The target was ADP ribosylation factor like GTPase 16 from the bat Myotis myotis, possibly a single domain of it. Its site combined hydrophobic side chains on strands and helices with polar groups and loops.

Target sequence: MGPIWPSYYGNCRSLLFMIDASNPTQLSAACAQLLGLLSAEPLAEAQVLILFNKTDLSCYMTVEEMKSLIRLPDIIACAKQNITVADISARTGTGLTQVLRWLQDTHGAG

Starting nanobody: QVQLVESGGGLVQAGGSLRLSCAASGSISKYLIIGWYRQAPGKQRELVAAIFIGGLLLYADSVKGRFTLSRDNAKNTVYLQMNSLKPEDTAVYYCNVQSYGSYWGQGTQVTVSS

Here is the predicted structure of the unmutated complex.
Amino acid sequence: MGPIWPSYYGNCRSLLFMIDASNPTQLSAACAQLLGLLSAEPLAEAQVLILFNKTDLSCYMTVEEMKSLIRLPDIIACAKQNITVADISARTGTGLTQVLRWLQDTHGAG
Amino acid sequence: QVQLVESGGGLVQAGGSLRLSCAASGSISKYLIIGWYRQAPGKQRELVAAIFIGGLLLYADSVKGRFTLSRDNAKNTVYLQMNSLKPEDTAVYYCNVQSYGSYWGQGTQVTVSS
Repeated sequence: MGPIWPSYYGNCRSLLFMIDASNPTQLSAACAQLLGLLSAEPLAEAQVLILFNKTDLSCYMTVEEMKSLIRLPDIIACAKQNITVADISARTGTGLTQVLRWLQDTHGAG
Repeated sequence: QVQLVESGGGLVQAGGSLRLSCAASGSISKYLIIGWYRQAPGKQRELVAAIFIGGLLLYADSVKGRFTLSRDNAKNTVYLQMNSLKPEDTAVYYCNVQSYGSYWGQGTQVTVSS
């Protein structure tokens, strides 16, 4: 099986990637998938939003520790894409103002 | 790959109502954000309403209290109920789904006469 999203290549002006901030055990797999997407040629000029979701749930690792562990600043600095990061809770609505702004900026700039 | 088809647009008097539908060719339950955007002539496309995967509903300030976004996952359809329509709501309305990438419908015209 090839990439998990070949059907999305033709519509890839924007890329939204969600990471479960309540479950650090999946972080390594999530990081590998993210790097694969950022390296995909059809996505090379996409506007990217990375979401750390479920920040309202308790966890033994903070979101800042997760970002450090995957070296997120280095990923952002080396990527061709313009990457925005938001820490959110889709359940409570925390952080979603930034997501709304990103959606408007990215999908409004036709 | 999903295809999106909008319907329900048309001409309506100010104060009237329309219900837009967006039929998807496949499952919509796994998209992270599903929503409606609109674009009036000469203006930038703007977000109208969106649903996050957890069910949270978000509305532009200009439509709060007048528009209601809903979905029917069994029918793979998203609805925008538009009440108390104003001439400034005149635009082409687009359905959008967002995950790793995004998909757009072709749009449906809504015209509100005074």

Nothing was measured: all structures and effects on binding were computed. Numbering runs sequentially along each chain, not by an antibody scheme. Substitutions were always in the binder, each made on the best design so far, the working design.

## Candidate 1: G101V

Gly101, in CDR3, only grazed the target's Asn11 and Ser14. G101V was predicted to favor binding and was kept. Valine packed against the target's Gly10 and Asn11, probably filling space that glycine left empty. The backbone hydrogen bond to target Leu16 passed from Ser99 to Tyr100.

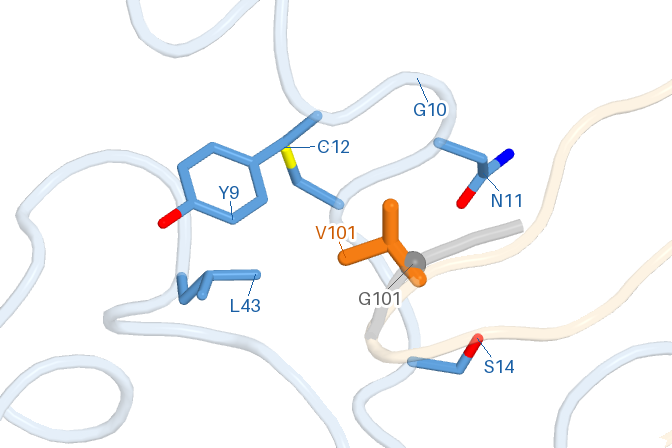
G101V near Gly10 and Asn11, with the old side chain gray, the new one orange and target residues blue. These views use one predicted model apiece and draw its polar contacts as dashes; the description keeps to bonds found in a majority of the models.

## Candidate 2: F52I/L58V/S99N

In CDR2, Phe52 lay against the target's Ala90, Leu96 and Val99, and Leu58 against its Leu96 and Leu100; Ser99 skimmed its Leu16. Modelled engagement was reduced. Ile52 retained only Leu96 and Val58 only Leu100, while Asn99 added nothing. Thinner hydrophobic packing may have been the cost.

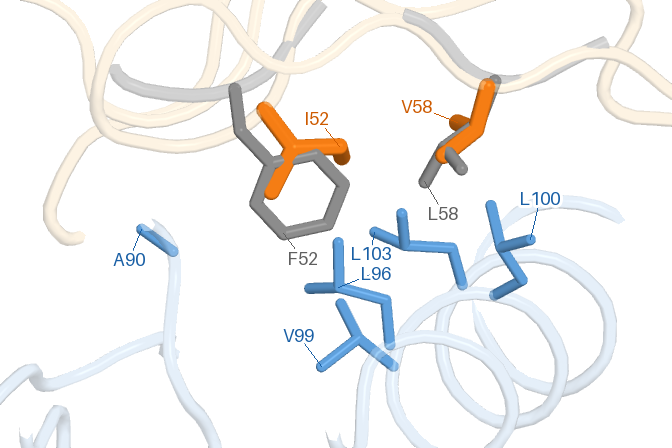
F52I/L58V near target Ala90, Leu96, Val99 and Leu100.

## Candidate 3: N96M/S102E/Y103Q

In CDR3, Asn96 brushed the target's His107, Ser102 made a backbone hydrogen bond with its Asn11, and Tyr103 contacted its Tyr8, Tyr9 and Gly10. Predicted affinity increased, and all three substitutions were carried forward. Glu102 hydrogen-bonded to the target's Arg13 backbone and Ser14 and packed on its His107, whereas Met96 and Gln103 made little contact. None could be credited alone.

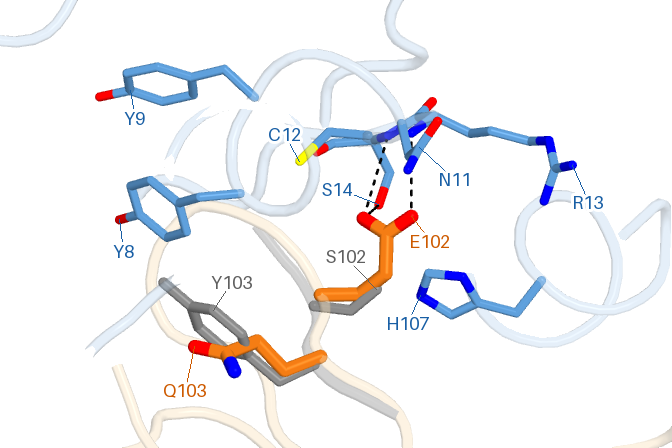
S102E/Y103Q near target Tyr8, Arg13, Ser14 and His107.

## Candidate 4: I33R/L56H/Y100L

Ile33, in CDR1, touched the target's Leu16 and Leu103, and Leu56 its Leu96. Tyr100 packed among its Leu15, Phe17, Gln33 and Leu37 and hydrogen-bonded to Gln33. In silico this looked like a large downgrade, with no reliable pose. A charge among leucines and the lost aromatic ring were both plausible causes.

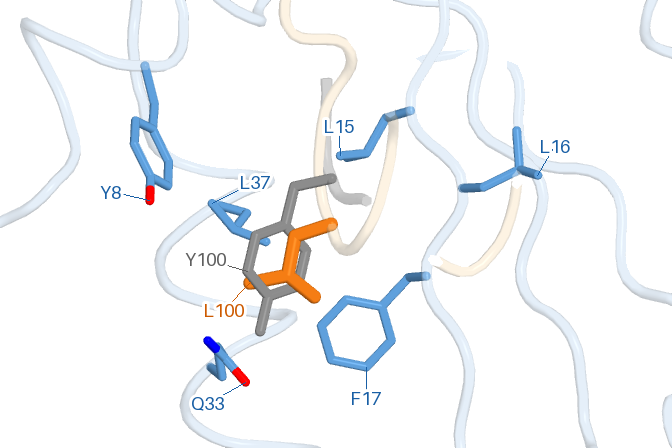
Y100L near target Leu15, Phe17, Gln33 and Leu37.

## Candidate 5: E102Y

Glu102 hydrogen-bonded to the target's Arg13 and Ser14. With E102Y, the binder was predicted to fall far short of the working design. Tyrosine packed on both residues and on target His107 but made none of those bonds, suggesting that bulk could not replace polar pairing.

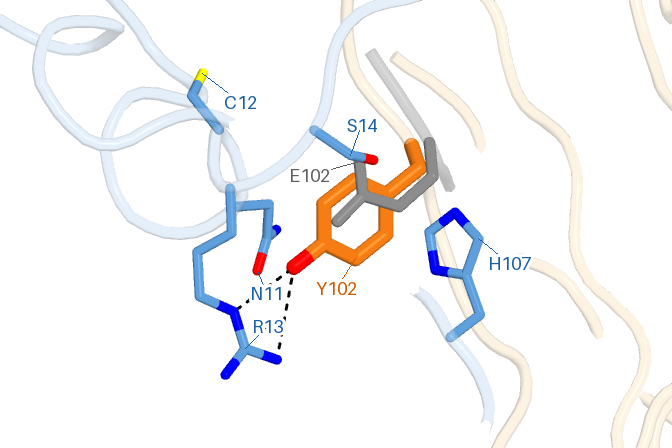
E102Y near target Arg13, Ser14 and His107.

## Candidate 6: E102S

E102S exchanged the same hydrogen-bonding glutamate for the original serine. It was computed to be roughly binding-neutral, and glutamate stayed. Ser102 regained its backbone bond with target Asn11, apparently an adequate alternative. Glutamate alone was therefore unlikely to explain candidate 3's gain.

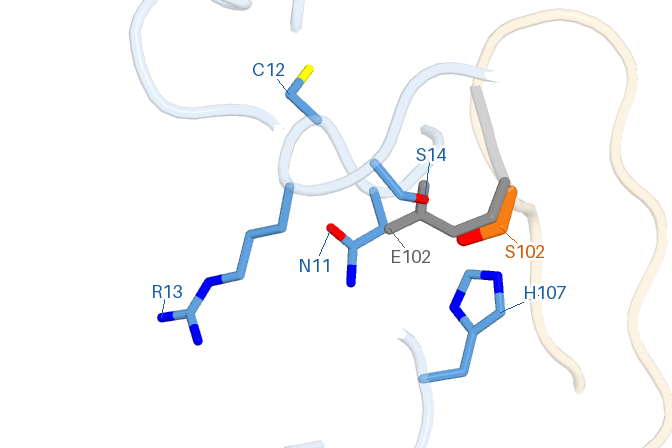
E102S near target Asn11, Arg13 and Ser14.

## Candidate 7: S99G/Y100L

Ser99 hardly met the target's Leu16, while Tyr100 spanned its Leu15, Phe17, Gln33 and Leu37. Predicted engagement fell. Leu100 preserved the backbone bond to Leu16 and the packing on Leu15 and Leu37, but lost Phe17 and Gln33. Its shorter reach was a likely cause, though glycine may also have loosened the loop.

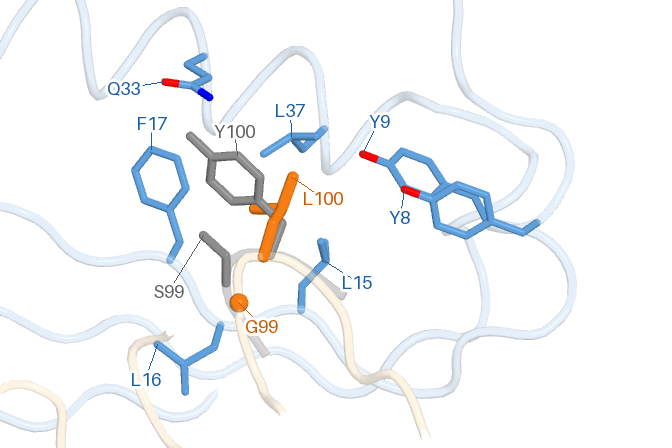
S99G/Y100L near target Leu16, Phe17, Gln33 and Leu37.

## Candidate 8: E102L

Glu102 offered its carboxylate to the target's Arg13 backbone and Ser14. Modelled affinity after E102L decreased sharply. Leucine touched only target His107, and the binder's Gln98 and Arg45 lost their hydrogen bonds to that histidine. A nonpolar side chain probably left these polar groups poorly satisfied.

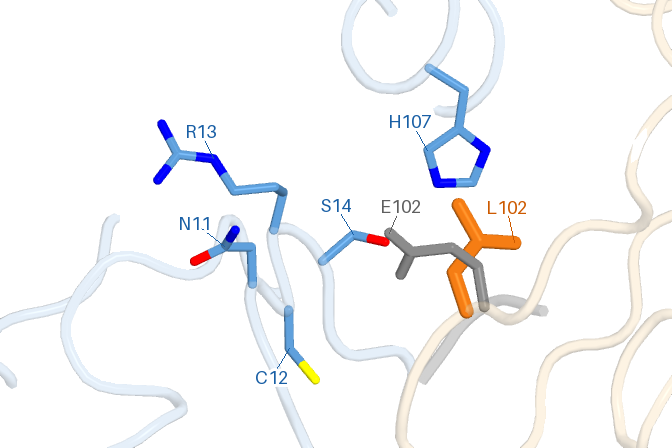
E102L near target Arg13, Ser14 and His107.

## Candidate 9: I33F/M96S/Y100L

Ile33 rested on the target's Leu16 and Leu103, Met96 grazed its His107, and Tyr100 reached its Phe17 and Gln33. The calculation indicated a severe downgrade and gave no dependable pose. Y100L had cost less in candidate 7, so crowding by Phe33 or the loss of Met96 may have contributed.

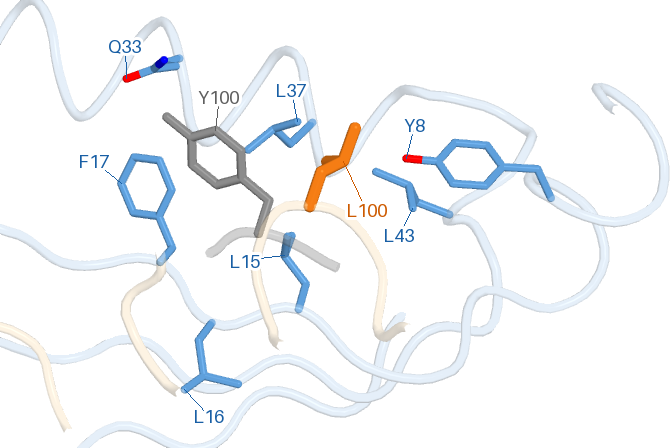
Y100L near target Leu15, Phe17 and Leu37.

## Candidate 10: V101P

Val101 now nestled against the target's Tyr8, Tyr9, Cys12 and Leu43. With V101P, the binder was predicted to underperform the working design badly, and its placement was uncertain. Proline restricts the backbone and lacks an amide hydrogen, which may have disturbed the neighboring Tyr100's pairing with the target strand.

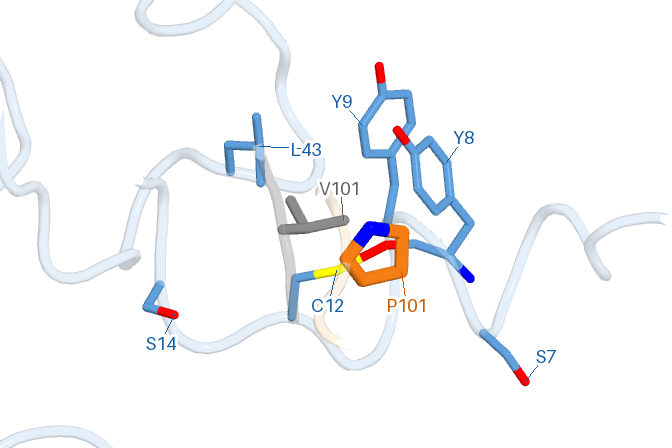
V101P laid onto the earlier pose, near target Tyr8, Tyr9, Cys12 and Leu43.

## Candidate 11: Q98E

Gln98, in CDR3, hydrogen-bonded to the target's Ser14 and His107 and packed on its Leu16. Q98E was predicted to disfavor binding strongly. Glutamate kept those contacts, although Tyr100 lost hold of target Gln33. The contacts hardly explained so large a drop; burying a charge near the binder's Glu102 was one possibility.

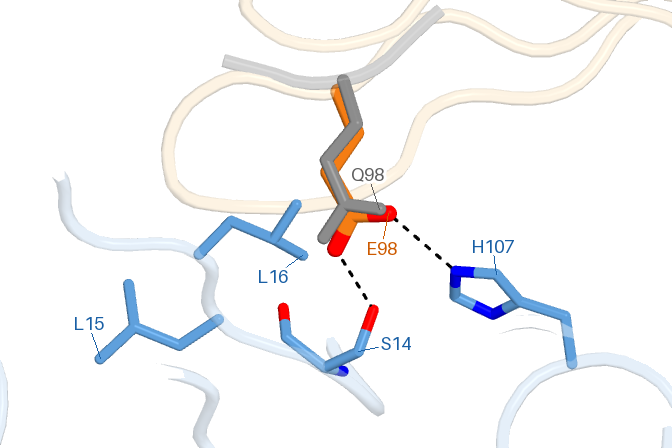
Q98E near target Ser14, Leu16 and His107.

## Candidate 12: Q98T

Q98T replaced the same glutamine, which bridged the target's Ser14 and His107. Computed engagement was greatly reduced, and no trustworthy pose emerged. Threonine was probably too short to bridge them. Together, the two variants suggested a need for both length and neutrality.

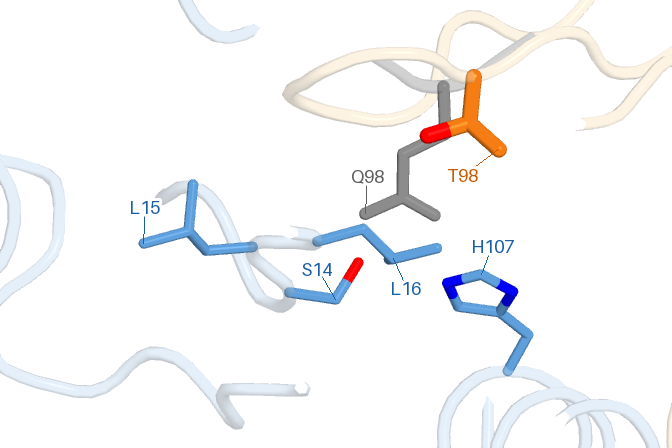
Q98T near target Ser14, Leu16 and His107.

## Candidate 13: F52K

Phe52 now sat among the target's Leu51, Ile88, Ala90, Leu96 and Val99. Predicted affinity after F52K dropped steeply, without a convincing pose. This hydrophobic patch presumably offered nothing to repay stripping water from a charged lysine.

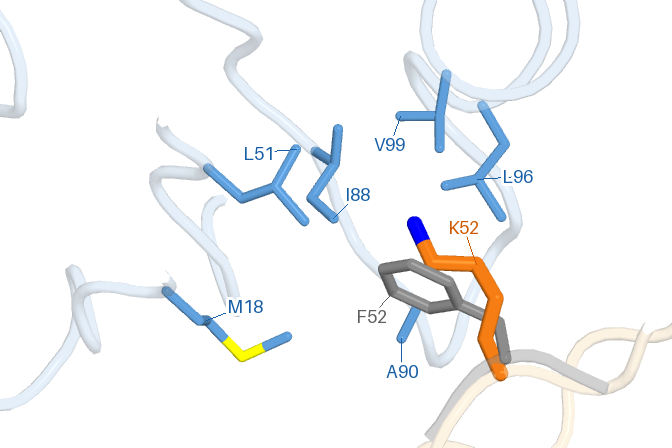
F52K laid onto the earlier pose, near target Leu51, Ile88, Leu96 and Val99.

## Candidate 14: F52A/L56N

Phe52 occupied that same patch, and Leu56 leaned on the target's Leu96. In silico the pair looked like an upgrade, and both were kept. The pose shifted: Ala52 touched the target's Leu96 and Leu100, and the binder's Ile53 reached its Ala90. Asn56 stayed on Leu96 and added hydrogen bonds to the target's Gly93 backbone and Thr97. Removing the ring may have let CDR2 reseat, but neither substitution was tried alone.

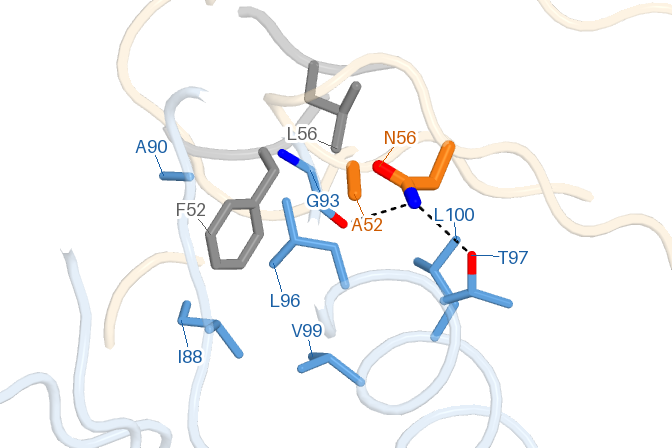
F52A/L56N near target Gly93, Leu96, Thr97 and Leu100.

## Candidate 15: Q103W

Gln103 made only glancing contact with the target's Tyr8. With Q103W, the binder was expected to underperform the working design. Tryptophan packed on target Trp5, but Gln98 lost a hydrogen bond to the target's Ser14 backbone. The bulky ring may have gained a peripheral contact by unsettling CDR3.

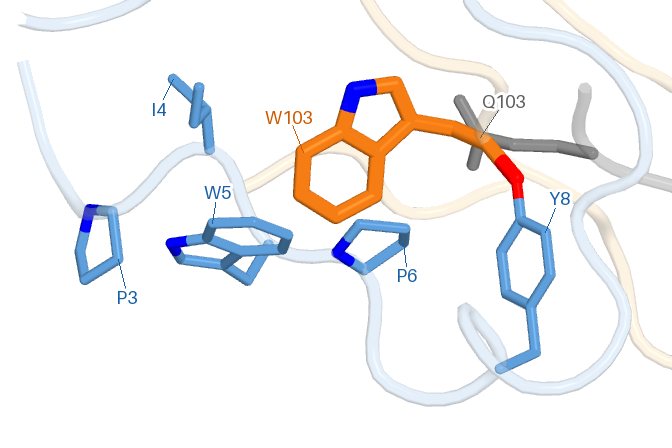
Q103W near target Trp5 and Tyr8.

## Candidate 16: L58I

Leu58 now lay along the target's Leu100, Arg101 and Gln104. L58I was predicted to favor binding and was retained. The pose moved again, placing Ile58 on target Leu96 and Leu100. In the binder's framework, Tyr37 gained a hydrogen bond to the Leu100 backbone, and Leu47 packed on that leucine. Isoleucine's branching probably fitted this helix face better.

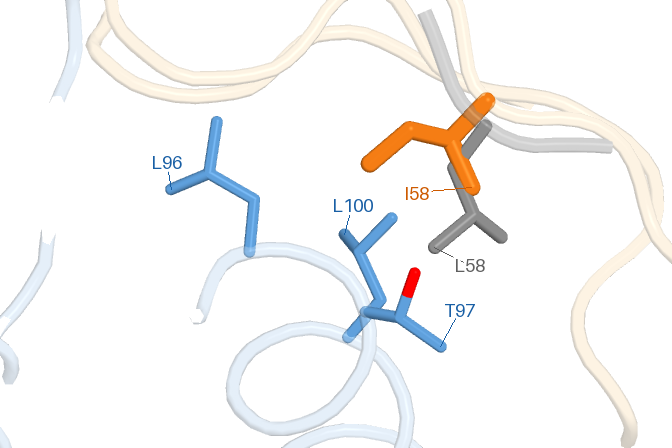
L58I, with the old binder laid onto the new pose, near target Leu96, Thr97 and Leu100.

## Candidate 17: E102V

Glu102 now hydrogen-bonded to the target's Arg13, Ser14 and His107 and packed on its Cys12. Modelled engagement with E102V was much reduced. Valine made a backbone bond with Ser14 and touched target Leu103, but could form no side-chain hydrogen bonds. Like leucine and tyrosine, it seemed too hydrophobic for this position.

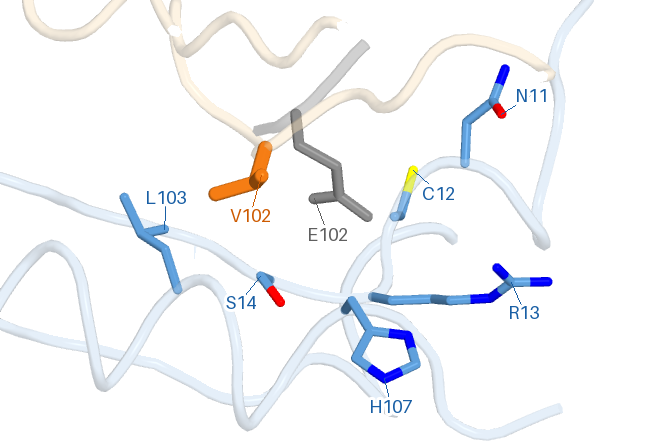
E102V near target Arg13, Ser14, Leu103 and His107.

## What the predictions favored

The best design was candidate 16, carrying F52A/L56N/L58I/N96M/G101V/S102E/Y103Q. It had a confident modelled interface and was predicted to bind far better than the starting nanobody.

Final sequence: QVQLVESGGGLVQAGGSLRLSCAASGSISKYLIIGWYRQAPGKQRELVAAIAIGGNLIYADSVKGRFTLSRDNAKNTVYLQMNSLKPEDTAVYYCMVQSYVEQWGQGTQVTVSS

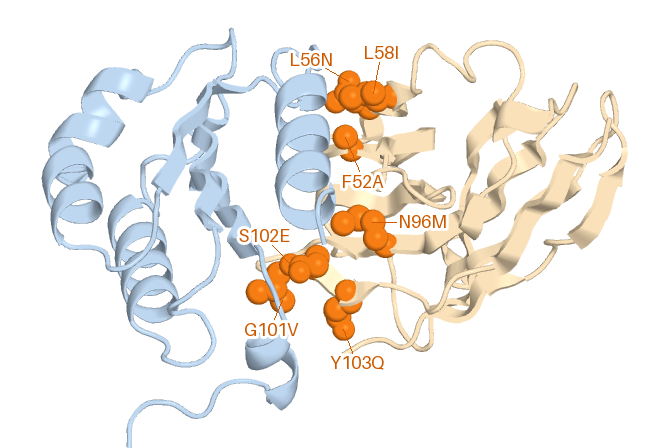
The final complex, with the target pale blue, the binder pale orange and side chains that differ from the start as orange spheres.

In CDR3, the predictions favored a long, neutral glutamine at 98 over target Leu16. They favored tyrosine at 100, pairing with the Leu16 backbone and reaching the target's Phe17, Gln33 and Leu37, and valine at 101 against its Tyr8, Tyr9 and Cys12. Position 102 suited glutamate or serine, which found hydrogen bonds along the target's Asn11 to Ser14 stretch.

Around the target's Leu96 and Leu100, they favored aliphatic packing from binder Ile33, Ile53 and Ile58, supported by framework Tyr37 and Leu47. Alanine at 52 was favored together with asparagine at 56, which could bond to the adjacent target loop.

They argued against lysine at 52, a charged or shortened residue at 98, proline at 101, hydrophobic or aromatic residues at 102, and tryptophan at 103. Leucine at 100 and arginine or phenylalanine at 33 also looked unfavorable, although these appeared only alongside other substitutions.